# Substitutions in a minibinder against UPF0235 protein EA379_00945

## The surface and the starting design

The binder covers a patch of strands and loops on UPF0235 protein EA379_00945, from Planctomycetota. One strand runs into a proline-glycine-alanine turn followed by a pair of arginines, and neighboring segments add more prolines and basic side chains.

Target sequence, possibly one domain of the protein: MTTIIEPQPDGAILLRVKAVPGARRDAIAGPLGDRLKVRVSAPPEGGRANAAICAMVAAALGVRQRDVEVVSGRSAPEKSLRVRGAPADAAARLGV

Starting minibinder, 80 residues: MTDLEIAKKFRLLVEFNINGGFAGEKIEASESGYTKEDLRIIFPNKTDKEIDDILKGKVPFNSISLEELKKRVEELKKEQ

Folding the sequences together gives this model.
């Protein structure tokens, strides 16, 4: 049973990610335990990595970046994102 | 991306994982977007076999000397 994507009462989803810095390019890298591994090129400090992660997820799910927000782990590699308006096939689009 | 930027990013990748408790995990350099040419810039004295092993995720992060990576970054700063 995957906990990577968790439905929320208001129709949003909670997406558990693991961010790995130092990548040459941003990429969604598939499942890593109970998290979606995401590779980030942006430095981990200053909010740039969080913005890049939200942009990546939004692009993959076909939602706007403002519909993806970091709701826990803003300063840690283990993060949870809240996604509004995610499609029914969100898991397939994220490779989970 | 300059040689210096490539080396700095790879050092960050290794440093993050060693310091984050993942020192025994395999390096996934190709999956992180690094090419064989990138690794040759970072590790000019490693053999092709050693480079290939890093690229293909066959060696752990703790097999890489962070001190040597830091030194390589400094060398590249001097070359600019």
């Amino acid at each position: 049973m995957t906990t990577i994507i968790e439905p929320q009462p208001d129709g949003a989803i909670l997406l558990r990610v693991k961010a790995v810095p130092g990548a040459r390019r941003d990429a969604i890298a598939g499942p890593l335990g109970d998290r979606l591994k995401v590779r980030v090129s942006a430095p981990p400090e200053g909010g740039r990595a969080n913005a890049a992660i939200c942009a990546m997820v939004a692009a993959a799910l076909g939602v706007r970046q403002r519909d993806v927000e970091v709701v826990s782990g803003r300063s840690a590699p283990e993060k949870s994102l809240r996604v509004r308006g995610a499609p029914a096939d969100a898991a397939a689009r994220l490779g989970v | 991306m300059t040689d210096l930027e490539i080396a700095k990013k790879f050092r960050l990748l290794v440093e993050f994982n060693i310091n984050g408790g993942f020192a025994g995990e395999k390096i996934e350099a190709s999956e992180s977007g690094y090419t064989k040419e990138d690794l040759r810039i970072i590790f000019p004295n490693k053999t092709d076999k050693e480079i290939d092993d890093i690229l293909k995720g066959k060696v752990p992060f703790n097999s890489i000397s962070l001190e040597e990576l830091k030194k390589r970054v400094e060398e590249l700063k001097k070359e600019q």

The strands contribute target Lys18 to Pro21, Lys37, Arg39 and Glu78, and the loops contribute Gly22 to Arg25, Ser41, Pro44 and Pro77. The binder meets this surface with its N-terminus, its first helix, the following loop and Asp38 of its second helix.

All structures and effects on binding described here are computed predictions, not measurements. Each variant is compared with the reference, the best design up to that point.

## D52N

D52N comes out ahead of the starting design in the prediction and becomes the reference. Binder position 52 lies in the third helix, where neither aspartate nor asparagine holds a steady contact with the target. The substitution removes a negative charge, but the contacts do not explain the gain.

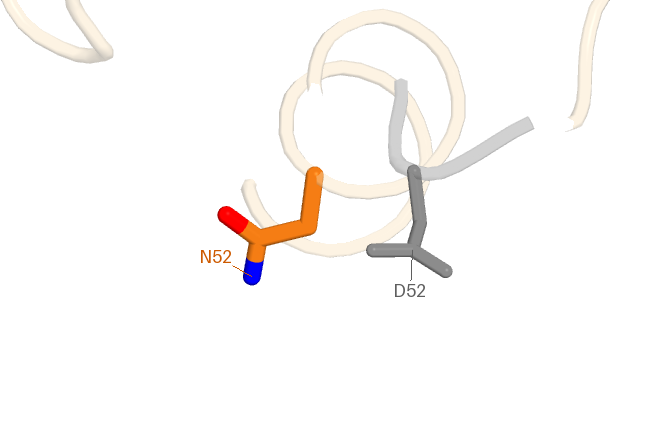
Close-up of D52N, with the old side chain gray and the new one orange; target residues, blue in these close-ups, are too distant to appear. Here and below, any dashes link polar atoms that lie close in one sampled model; only those that persist from model to model count as bonds in the text.

## F16Y

With F16Y, the prediction puts the variant far behind. Binder Phe16, in the first helix, rests against target Val20, Pro21 and Pro77, whereas the tyrosine variant cannot be placed reliably on the target. The added hydroxyl may be too bulky or too polar for this nonpolar patch. Phe16 stays.

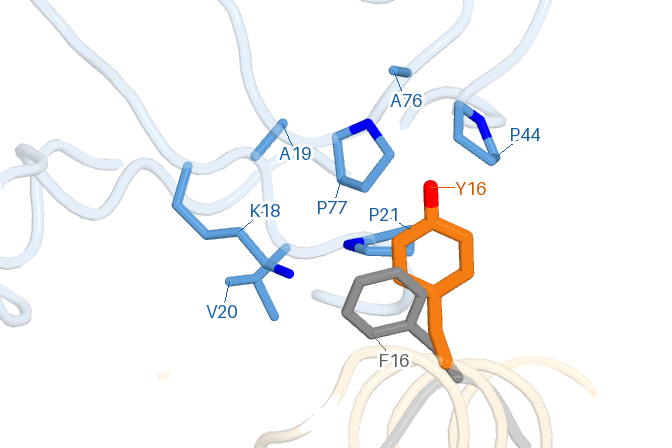
F16Y with target Lys18 to Pro21, Pro44, Ala76 and Pro77.

## K9N

K9N comes out far ahead in the prediction and is carried forward. In the first helix, binder Lys9 lies against target Gly22 and hydrogen-bonds to Ser41, including its backbone. Asn9 keeps the Gly22 contact and bonds to the backbones of both Ala23 and Ser41.

A short, neutral amide can donate and accept hydrogen bonds with little flexibility to lose. It probably suits this exposed backbone better than a long lysine, which also brings positive charge to an already basic surface.

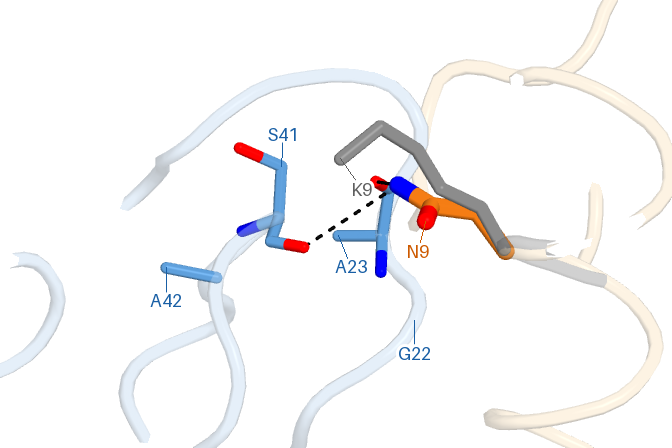
K9N with target Gly22, Ala23, Ser41 and Ala42.

## L12E

The L12E variant falls behind in the prediction, so leucine is retained. Binder Leu12, in the first helix, sits against target Pro21 and Gly22. Glutamate still touches both, but binder Ser32 loses its contact with target Ala23. A carboxylate is probably a poor substitute for leucine's hydrocarbon tip beside a proline and a glycine, which offer no charge to pair with.

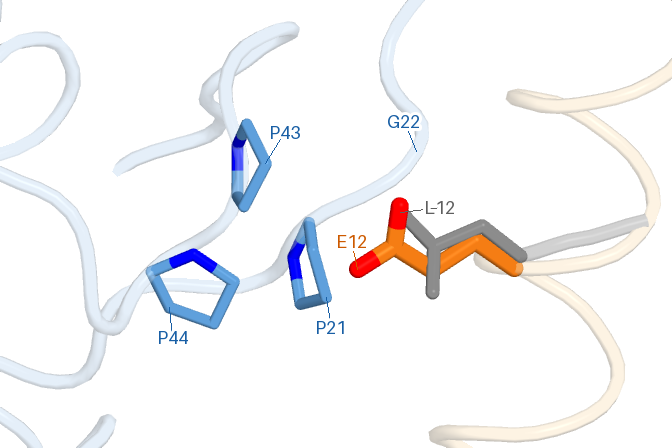
L12E with target Pro21, Gly22, Pro43 and Pro44.

## R11K

R11K comes out about level in the prediction, and the reference keeps Arg11. Although this binder position belongs to the first helix, neither side chain engages the target steadily. Exchanging one positive residue for another outside the interface plausibly changes little.

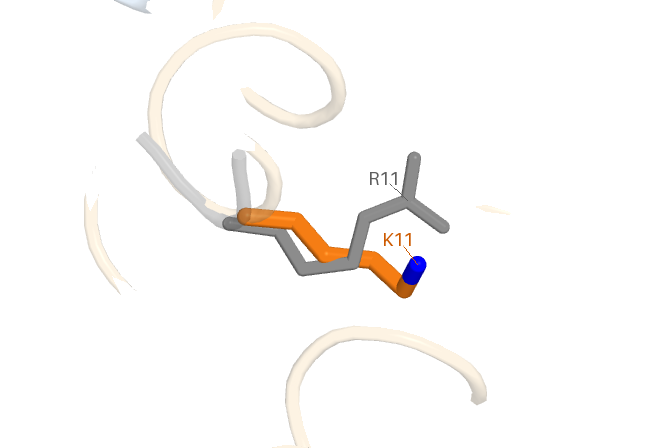
R11K, with no target residue near enough to draw.

## L13I

L13I lands far behind in the prediction and is dropped. Leucine and isoleucine at this first-helix position both touch target Gly22, but the variant loses the hydrogen bond from binder Asn9 to the target's Ser41 backbone. Isoleucine branches closer to the main chain, which may alter how the helix seats against the turn. Equal size and similar hydrophobicity do not guarantee an equal fit.

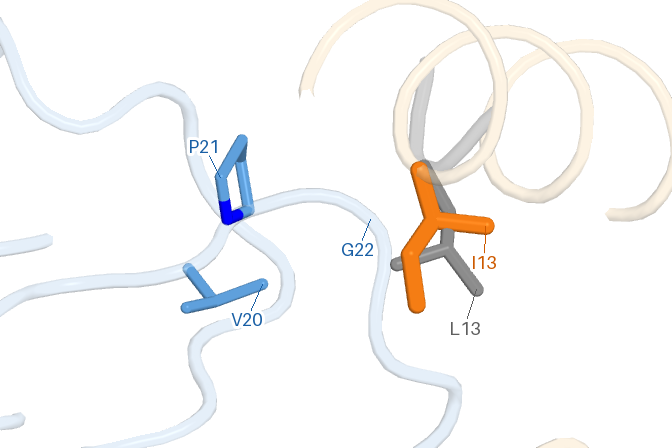
L13I with target Val20, Pro21 and Gly22.

## M1E

The prediction places M1E behind the reference, which keeps its methionine. At the binder's N-terminus, Met1 lies against target Arg24, and glutamate turns this contact into a salt bridge. Binder Leu12 also gains a contact with target Pro43, but Asn9 loses its bond to the target's Ser41 backbone. An ion pair at a chain end, probably well exposed to water, may be worth less than the packing and hydrogen bond given up.

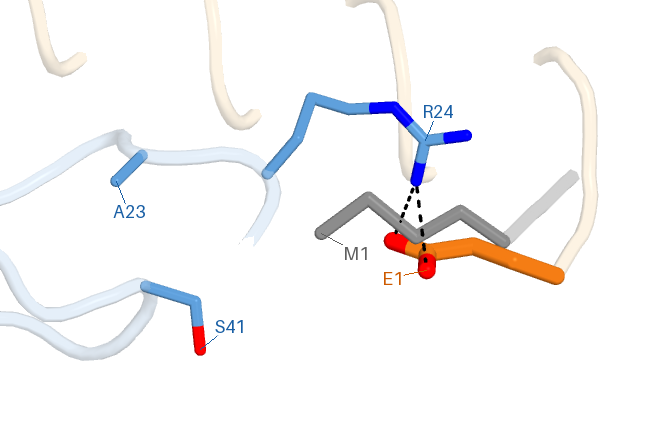
M1E with target Ala23, Arg24 and Ser41.

## F16I

F16I comes out far behind in the prediction and is not kept. In the current reference, binder Phe16 spans target Lys18, Val20, Pro21 and Pro77. Isoleucine reaches only Pro21, and the binder shifts on the target.

Binder Asn9 loses its contact with target Gly22 and its bonds to the Ala23 and Ser41 backbones, bonding instead to the backbone of Arg24. Binder Leu12 and Phe22 pick up target Pro43 and Pro21, respectively, without making up the loss. Together with F16Y, this suggests that the patch needs a broad ring with no polar tip.

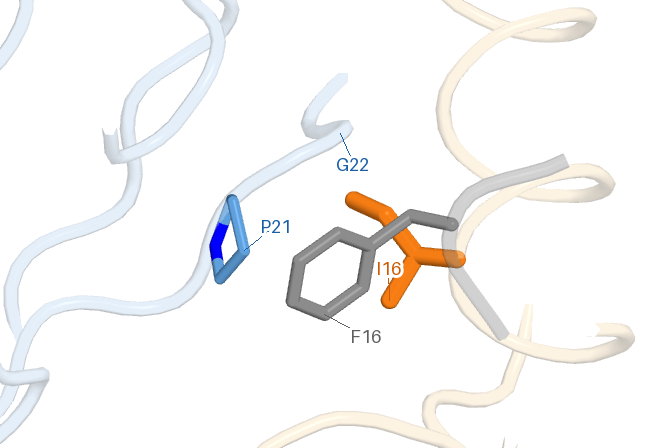
F16I with target Pro21 and Gly22, the old binder superimposed on the new pose.

## Y34F

Y34F finishes behind in the prediction, leaving tyrosine in place. Binder Tyr34, in the loop after the first helix, rests on target Ala23 and Arg24 and hydrogen-bonds to the backbone of Gly22. Phenylalanine preserves the packing but lacks the hydroxyl for that bond, and the link from binder Asn9 to target Ser41 also disappears. The hydroxyl that seems unwelcome at position 16 appears useful here, where it has a backbone partner.

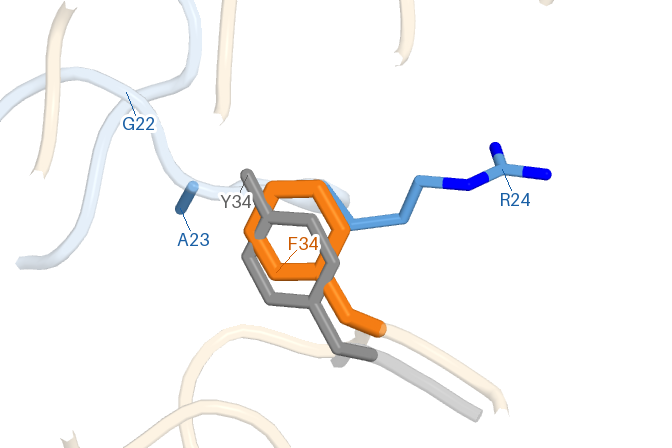
Y34F with target Gly22, Ala23 and Arg24.

## S32D

For S32D, the predicted result is far behind the reference, and serine stays. Binder Ser32, in the same loop, touches target Ala23, forms backbone-to-backbone hydrogen bonds with Arg24 and Arg25, and hydrogen-bonds to Arg39. Aspartate makes a salt bridge with Arg39 and keeps the Arg24 bond, but loses Ala23 and Arg25.

Binder Glu28 also loses its salt bridges to target Lys37 and Arg39. The new carboxylate may compete with Glu28 while crowding a site where a small residue lets the backbones meet.

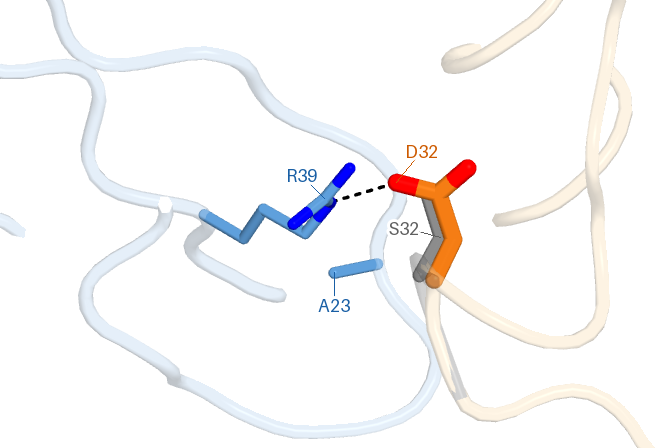
S32D with target Ala23 and Arg39.

## N9D

N9D falls far behind in the prediction and is discarded. Binder Asn9 touches target Gly22 and bonds to the Ala23 and Ser41 backbones; with aspartate, no dependable binding arrangement emerges. The side chains are nearly identical in shape, but a carboxylate cannot donate hydrogen bonds. The site probably needs a donor, which both lysine and asparagine supply.

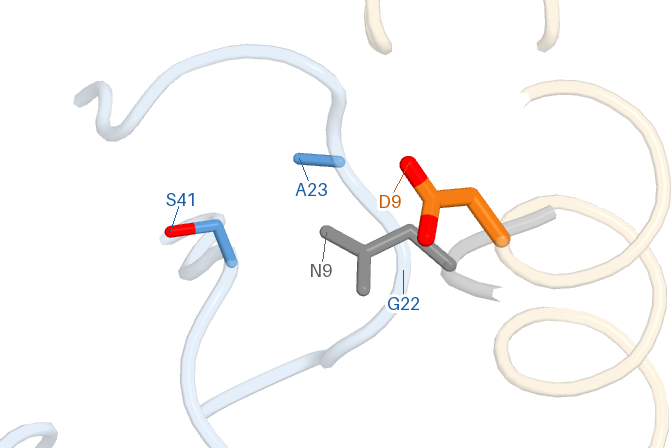
N9D with target Gly22, Ala23 and Ser41.

## M1H

In the prediction, M1H ends up behind, so Met1 again remains. Histidine lies against target Arg24, as methionine does, and adds a hydrogen bond to it. As with M1E, however, binder Asn9 loses its bond to the target's Ser41 backbone. Both results suggest that a polar attachment to Arg24 from the terminus can disturb the helix nearby.

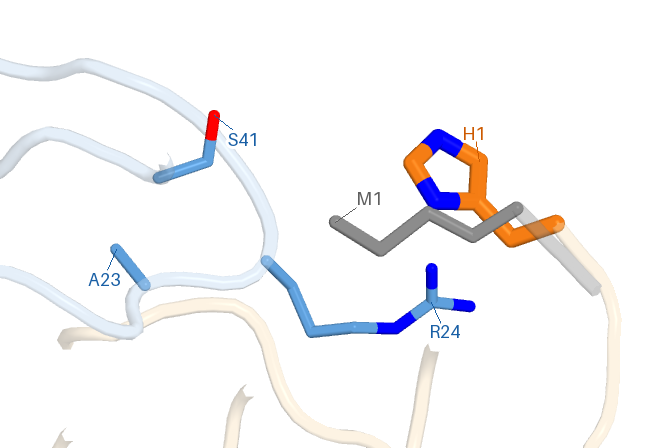
M1H with target Ala23, Arg24 and Ser41.

## N9E

N9E comes out far behind in the prediction, and the reference keeps asparagine. Where binder Asn9 has defined contacts with target Gly22, Ala23 and Ser41, the glutamate variant leaves the binder's placement uncertain. Extra length does not rescue an acid here, which supports the inference that negative charge or the missing donor is responsible.

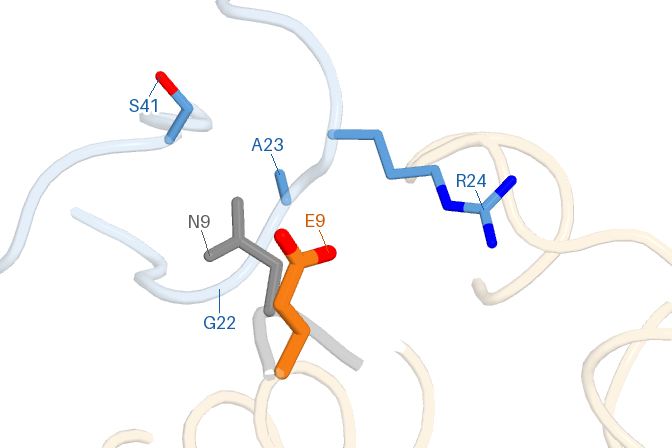
N9E with target Gly22, Ala23, Arg24 and Ser41.

## L12H

The prediction leaves L12H far behind, and Leu12 is kept. Leucine fits against target Pro21 and Gly22, whereas histidine only grazes Gly22. Binder Glu28 also loses its salt bridges to target Lys37 and Arg39. Taken with L12E, this points to a preference for a nonpolar side chain, and the rigid ring may additionally be the wrong shape.

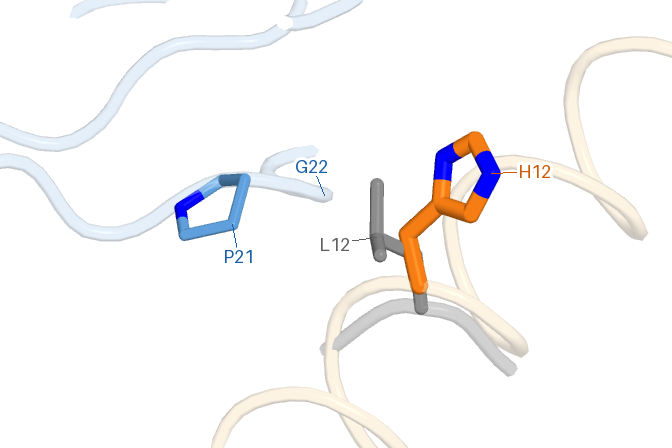
L12H with target Pro21 and Gly22.

## G20E

G20E moves ahead in the prediction and becomes the reference. Binder Gly20, in the first helix, has no steady target contact. Glutamate forms a salt bridge with target Lys18, although it also approaches the like-charged Glu78, and binder Leu12 gains a contact with target Pro44.

The attraction seems to outweigh the repulsion, and replacing glycine may also steady the helix. Unlike the other acids tried, this one displaces no existing interface side chain.

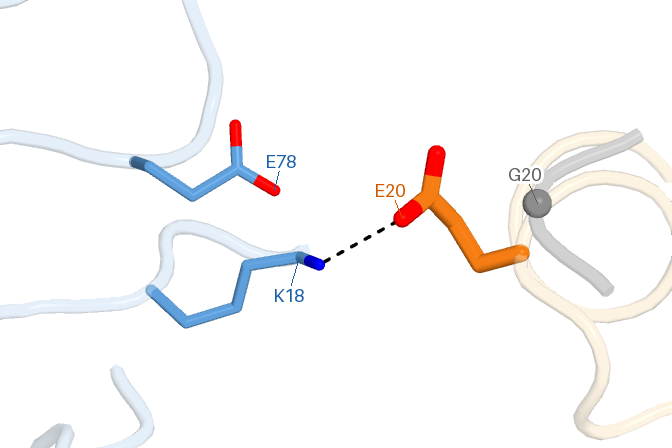
G20E with target Lys18 and Glu78.

## F61Y

F61Y comes out ahead in the prediction and is retained. Binder position 61 lies in a loop, and neither ring makes steady contact with the target. The hydroxyl could affect the binder's own structure, but the contacts offer no explanation.

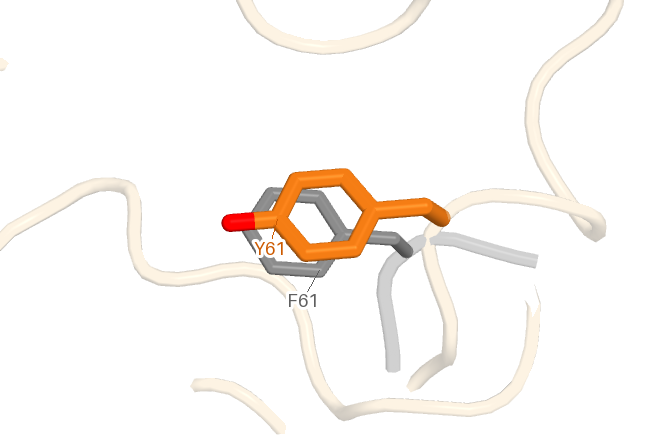
F61Y, with no target residue within drawing range.

## The final design

The best design carries K9N/G20E/D52N/F61Y. It comes out far ahead of the start in the prediction, with a confidently modelled interface.

Final sequence: MTDLEIAKNFRLLVEFNINEGFAGEKIEASESGYTKEDLRIIFPNKTDKEINDILKGKVPYNSISLEELKKRVEELKKEQ

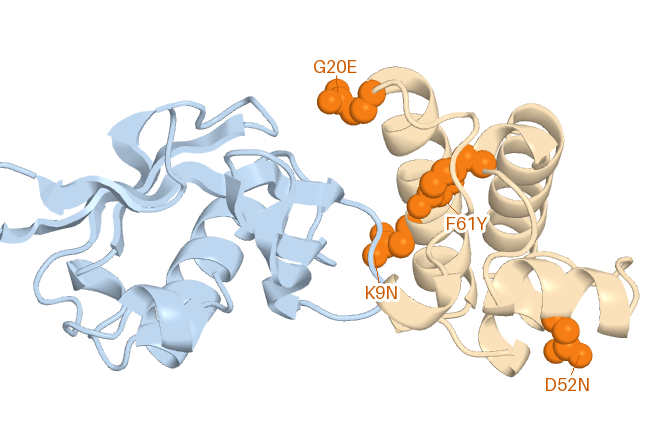
The whole final complex, with the target pale blue, the binder pale orange and the side chains that differ from the start as orange spheres.

## What this target wants from a binder

The predictions favor a close fit around the target's Pro21 to Arg24 turn. On the binder's first helix, that means a neutral amide at position 9 for the Ala23 and Ser41 backbones, leucines at 12 and 13 against the turn, and phenylalanine at 16 across Val20, Pro21 and Pro77. In the following loop, they favor a small serine at 32 and a tyrosine at 34 whose hydroxyl reaches the Gly22 backbone.

Charge pairs surround these contacts in the final model: binder Glu20 with target Lys18, Glu28 with Lys37 and Arg39, and Asp38 with Arg24. Binder Met1 and Ile6 also rest against Arg24, and the Glu31 backbone bonds to Arg39. Away from the interface, Asn52 and Tyr61 are favored for reasons that remain unclear.

The predictions disfavor acids at binder positions 9 and 32, polar replacements at 1 and 12, isoleucine at 13 or 16, and adding a hydroxyl at 16 or removing it at 34. Although the surface is basic, a new salt bridge is favored only where the existing packing and backbone hydrogen bonds survive it.